# Refining a minibinder for CheX

The target is the chemotaxis protein CheX from Verrucomicrobiota.

Target sequence: MEETILKIFAQSITRYFATVSGGEATLGTPYLSAGNESVAYDFSAVIGITGSHRGNIYYTAPREKLHALLPLIGEREPDDRLCAELVGEITNTISGNAREQLGGGFMISTPFIVEGSPLNIHTARDTTCYILPVSWNNHRSRVLVSLQQTSAST

Starting binder: MLVYRVRARNMEEALEKAIAQAEERGQPTIGLYTSLEIASRIKSREYPRPVEYVVEYDPDRGVPTIRLAN

Predicted complex (target, then binder):
Amino acid sequence: MEETILKIFAQSITRYFATVSGGEATLGTPYLSAGNESVAYDFSAVIGITGSHRGNIYYTAPREKLHALLPLIGEREPDDRLCAELVGEITNTISGNAREQLGGGFMISTPFIVEGSPLNIHTARDTTCYILPVSWNNHRSRVLVSLQQTSAST
Amino acid sequence: MLVYRVRARNMEEALEKAIAQAEERGQPTIGLYTSLEIASRIKSREYPRPVEYVVEYDPDRGVPTIRLAN
Repeated sequence: MEETILKIFAQSITRYFATVSGGEATLGTPYLSAGNESVAYDFSAVIGITGSHRGNIYYTAPREKLHALLPLIGEREPDDRLCAELVGEITNTISGNAREQLGGGFMISTPFIVEGSPLNIHTARDTTCYILPVSWNNHRSRVLVSLQQTSAST
Repeated sequence: MLVYRVRARNMEEALEKAIAQAEERGQPTIGLYTSLEIASRIKSREYPRPVEYVVEYDPDRGVPTIRLAN
């Protein structure tokens, strides 16, 4: 069910920002991607999901947001390598938090990191992709959820 | 840290070429194959002519990164 899954990811990202910053992230209303639109900021991580669900979880954020987060986790000299590592860690964390609620059949890959807007990640044709806008400390980012439950019957 | 510079028109092709270089060099490829499987499910920018990609892969962390060279 899309609404339940979206709530789980909303809770996961909210928990992440509360934990690392003590502050609240503001969540926008989730919406369906129009398809073939560019959705990436400066750094993106993609995690593949298999098992009880199939698809991808994305987190994408501007460099400036990641620079603001890095000192809060002990990195005083932000750079692009640390930004790439952070965006991957955020995606791992929200996916792992979601697995706590979705069960052990929710199998999570290691992240794949994409740097730079010129590589533009687009939503795939023939798949449903929900975009969850996230704002923290006046920095915007996005969680993208493109998941289908796998048929255990049929 | 392993680094592969390849000329390609999109991310999927770049990862395929990085894997080919890694195999030729006898280097670990598991993370690159995982990334290729994910990339095959993503629509990304296609260039009309090959451009240079940089694929970085730390087999100890299992977290490949892809970007354009400049």

Every structure here is a model, so every effect on binding is a prediction, not a measurement.

## 1. R41Q

We begin in the binder's second helix, where R41 hydrogen-bonds to the backbone of target G55 but sits near the like charge of target R54. Glutamine is predicted to be harmless. It bonds to target N56 instead, though some contacts elsewhere fade, so gains and losses may cancel. The starting binder remains our working design.

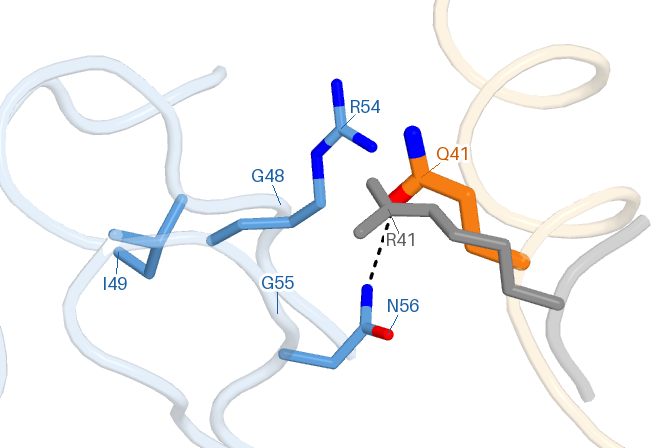
R41Q near target R54, G55 and N56, with the old side chain gray, the new one orange and target residues blue. Dashes in these pictures mark polar contacts in a single prediction; only those that persist from model to model count as bonds in the text.

## 2. R45K

Binder R45, in a loop, rests against target L119 and makes backbone hydrogen bonds with L119 and N120. With lysine, the design ranks about the same. The packing goes but the bonds survive, suggesting that the main chain matters more here. We keep arginine.

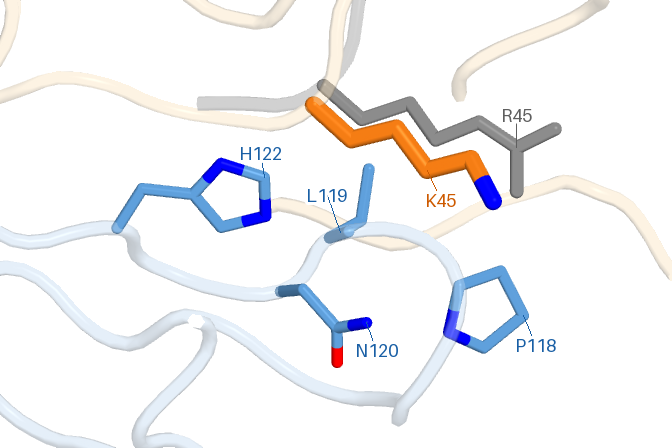
R45K beside target L119 and N120.

## 3. V63T

In the binder's third strand, V63 touches target P111 and I113. Threonine is expected to leave affinity unchanged. Similar in shape to valine, it reaches both residues, and its hydroxyl seems tolerated. Valine stays.

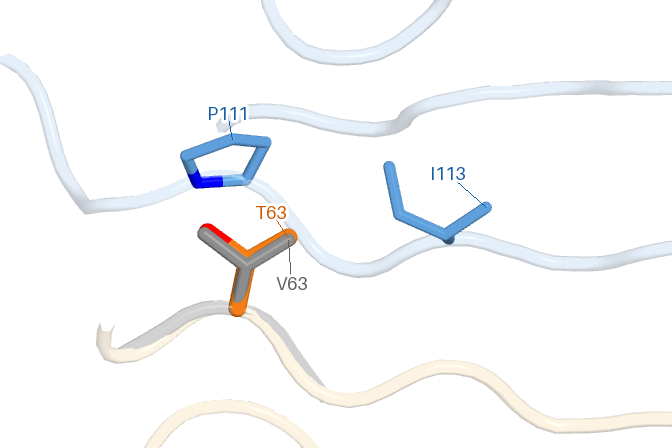
V63T with target P111 and I113.

## 4. E37I

Back in the second helix, binder E37 forms a salt bridge with target R54. Isoleucine here is predicted to weaken binding. It finds no lasting partner, and the lost charge pair is the likely cost, so we retain glutamate.

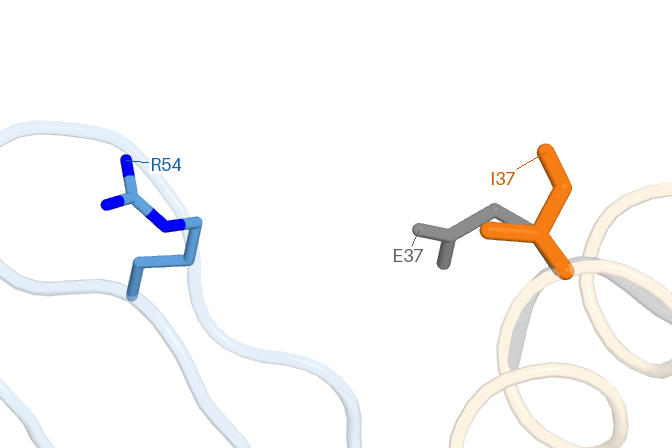
E37I opposite target R54.

## 5. I38Y and G62S

This step pairs two mutations. Binder I38, in the second helix, lies against target V46, G48 and F112, while G62, in the third strand, makes a backbone hydrogen bond to target T110.

The pair ranks worse and is dropped. Tyrosine touches G48 and S109 but leaves V46 and F112, and serine loses the T110 bond. A poorer hydrophobic fit or the loss of glycine's flexibility could each be responsible.

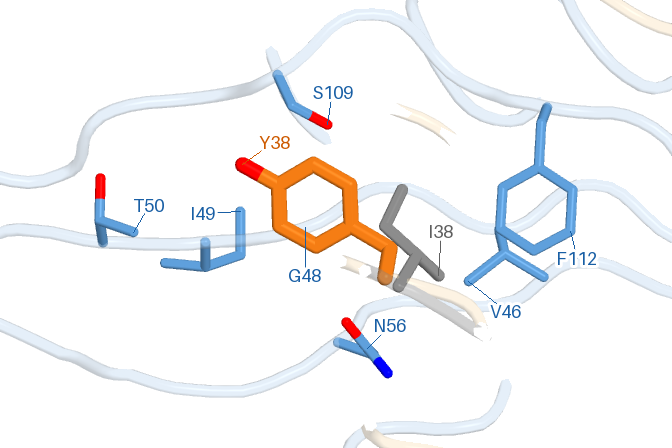
I38Y among target V46, G48, S109 and F112.

## 6. I42M

Just past that helix, binder I42 contacts target V46 and Y58. Methionine is expected to enhance affinity. It keeps both partners and also reaches target I121, probably because a longer, unbranched chain fills this hydrophobic patch better. Nearby, binder I38 and R41 gain hydrogen bonds to target N56 and I49, respectively. I42M enters the working design.

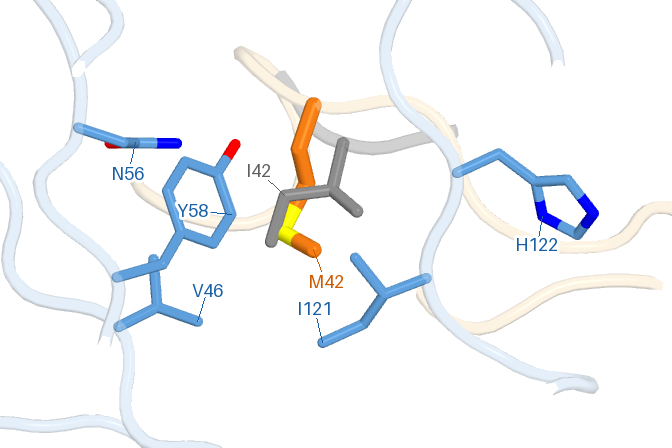
I42M with target V46, Y58 and I121.

## 7. S35A

Binder S35, in the second helix, sits against the ring of target F112. Changing it to alanine is predicted to be helpful. The partner is the same, but a methyl group plausibly suits an aromatic face better than a hydroxyl, and alanine also favors helices. We carry S35A forward.

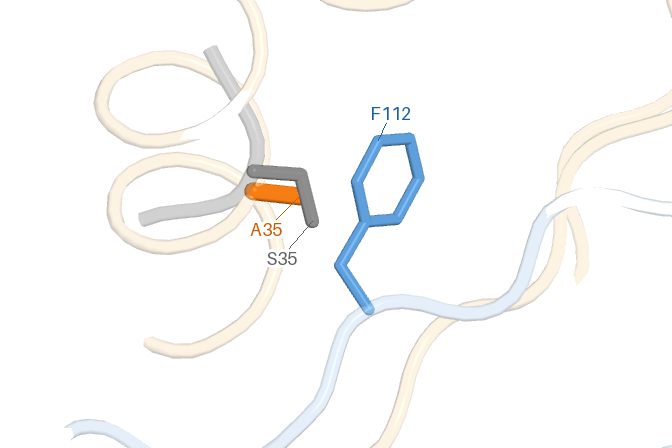
S35A beside target F112.

## 8. Y53F

Y53, in the binder's second strand, has no stable target contact in the current working design. Phenylalanine makes no clear difference to predicted binding. Its ring settles against target L119, apparently for little gain, and we keep tyrosine.

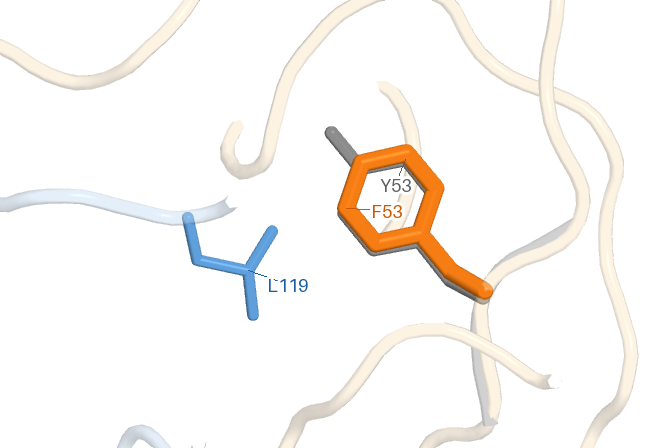
Y53F near target L119.

## 9. Y53E and L68W

Now the same Y53 becomes glutamate, while binder L68, a third-strand residue that only grazes target P118, becomes tryptophan. Together they are expected to reduce affinity sharply.

Yet E53 hydrogen-bonds to target S117 and touches L119, and W68 lies against P118. Other contacts shift, with binder L15, I38 and K43 losing packing against target F112, I47 and H122, respectively. The new charge or the added bulk may disturb the fit, but we cannot separate them. Neither is kept.

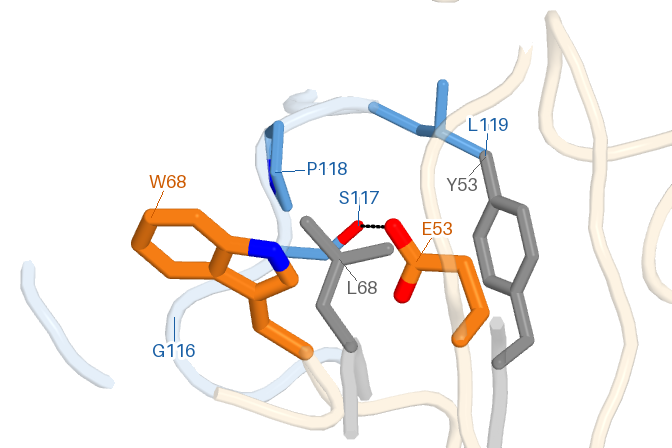
L68W and Y53E around target S117, P118 and L119.

## 10. M11L and Y47W

In the binder's first helix, M11 contacts target F112 and V114. Binder Y47, in a loop, just brushes target P118. Substituting leucine and tryptophan is predicted to be harmless. L11 retains only F112, and W47 has no steady partner, so these positions seem to allow some latitude. The working design stands.

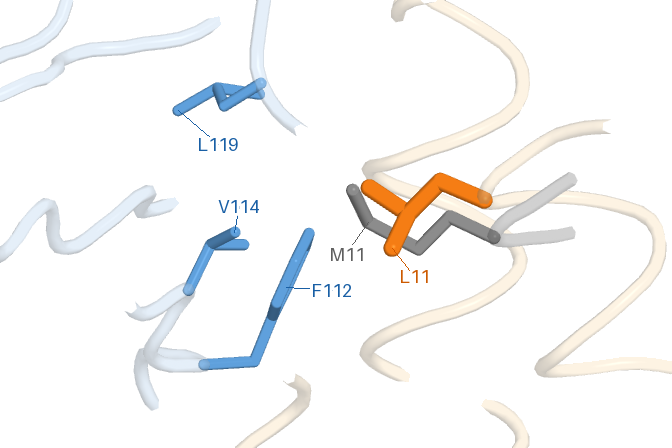
M11L with target F112 and V114.

## 11. K43A and R45H

Both mutations fall in the binder's loop, where K43 leans on target H122 and R45 now leans on target P118. The double mutant ranks level with the working design. A43 touches H122 and A124 and makes a backbone hydrogen bond with H122, while H45 only skims P118 and H122. Long, positive side chains appear dispensable here, though we adopt neither change.

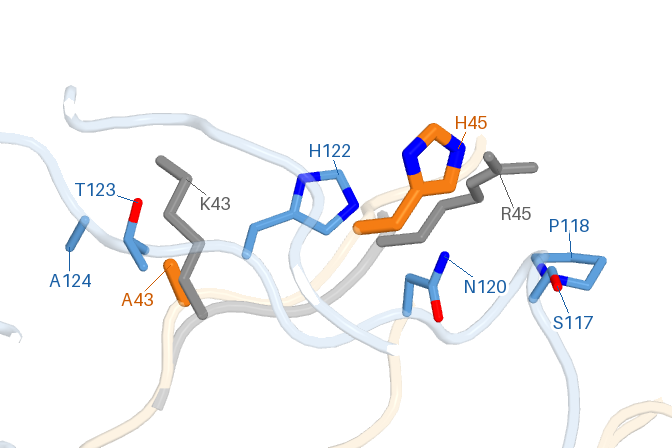
K43A and R45H near target P118, H122 and A124.

## 12. T65D

Binder T65, in the third strand, lies against target I113 and E115. Aspartate is predicted to weaken binding greatly. It keeps both neighbors but puts a negative charge beside E115. Repulsion is the likely explanation, perhaps compounded by aspartate's poor suitability for strands. Threonine stays.

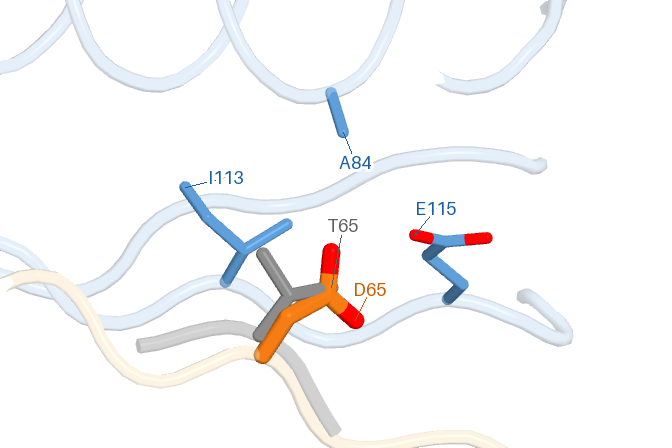
T65D next to target I113 and E115.

## 13. S44P and R67I

Binder S44, in the loop, lightly touches target L119 and N120, and R67, in the third strand, rests against target E115. With proline and isoleucine in their places, the design ranks far worse.

No reliable binding arrangement emerges, so we have no new contacts to read. Proline might distort the loop, or E115 might miss a positive neighbor. We discard both mutations.

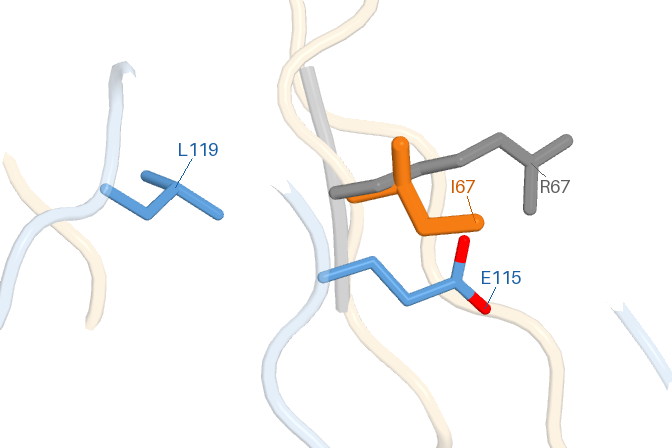
R67I near target E115 and L119, with the variant laid onto the earlier design's pose.

## 14. R41K and L68K

By now, binder R41 hydrogen-bonds to the backbones of target I49 and G55 and lies along R54, despite their shared charge. Binder L68 still only grazes target P118. Lysine at both positions is predicted to be very harmful.

K41 loses those bonds and makes only glancing contacts, while K68 merely brushes target E115 and L119. Binder I38 also loses its hold on target I47 and N56. Lysine at 41 may keep the repulsion without the compensating bonds, although K68 could share the blame. The working design is unchanged.

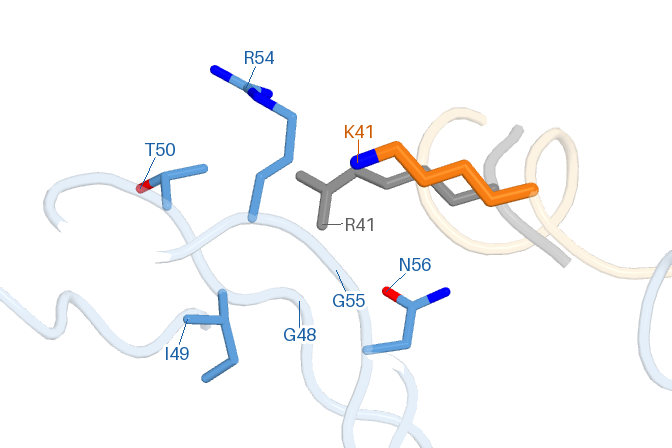
R41K near target I49, R54, G55 and N56.

## 15. E46D and P64A

Binder E46, in the loop, has no steady target contact. Binder P64, in the third strand, shares a backbone hydrogen bond with target I113. Changing them to aspartate and alanine is predicted to strengthen binding.

D46 still has no partner, and A64 keeps the I113 bond. Binder R45 and G62 regain backbone bonds to target L119 and T110, respectively, while binder V63 loses target P111. Removing proline may let the strand pair more comfortably, but neither mutation is tested alone. Both join the working design.

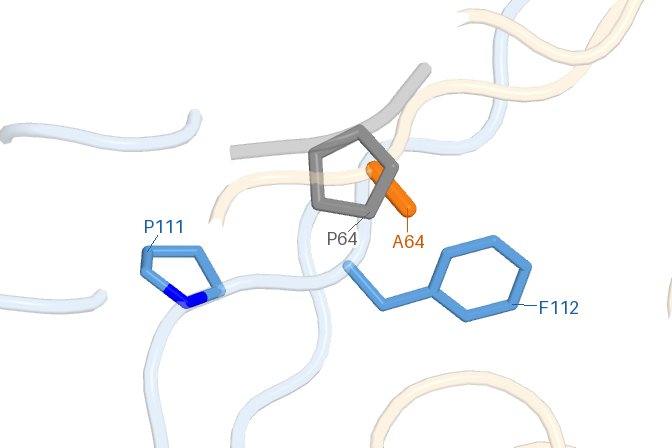
P64A near target P111 and F112.

## 16. L68M

In this working design, binder L68 rests against target L119. Methionine is expected to leave affinity much as it is. It has no lasting target contact, which suggests that this packing contributes little. We keep leucine.

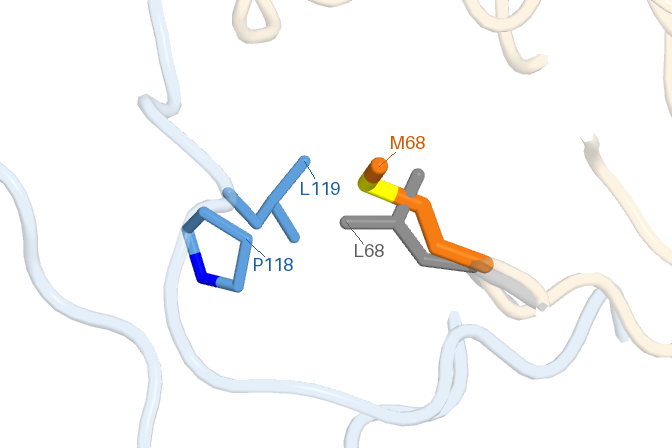
L68M near target P118 and L119.

## What the predictions favor

The best design carries S35A, I42M, E46D and P64A. It ranks far better than the start, and its interface is modeled with confidence.

Final binder: MLVYRVRARNMEEALEKAIAQAEERGQPTIGLYTALEIASRMKSRDYPRPVEYVVEYDPDRGVATIRLAN

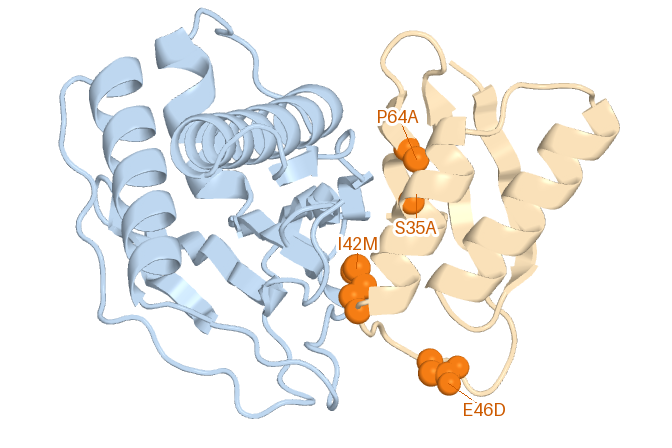
The final complex, with the target pale blue, the binder pale orange and side chains that differ from the start as orange spheres.

The predictions favor nonpolar side chains against CheX's hydrophobic strands. Binder M11, L15, A35, I38 and I66 surround target F112, with alanine preferred to serine at 35. At binder position 42, flexible methionine spans target V46, Y58 and I121.

Backbone hydrogen bonds hold the binder's third strand, at A64 and I66, against target I113 and E115. They also tie binder loop residues K43 and R45 to target H122 and L119, where side-chain identity seems less important.

As for charge, the models favor an acid at binder 37 facing target R54, and a hydrogen-bonding arginine or glutamine at binder 41. Avoid an acid at binder 65, beside target E115. The pairs I38Y/G62S, Y53E/L68W, S44P/R67I and R41K/L68K are also disfavored, although the effect of each individual mutation remains unknown.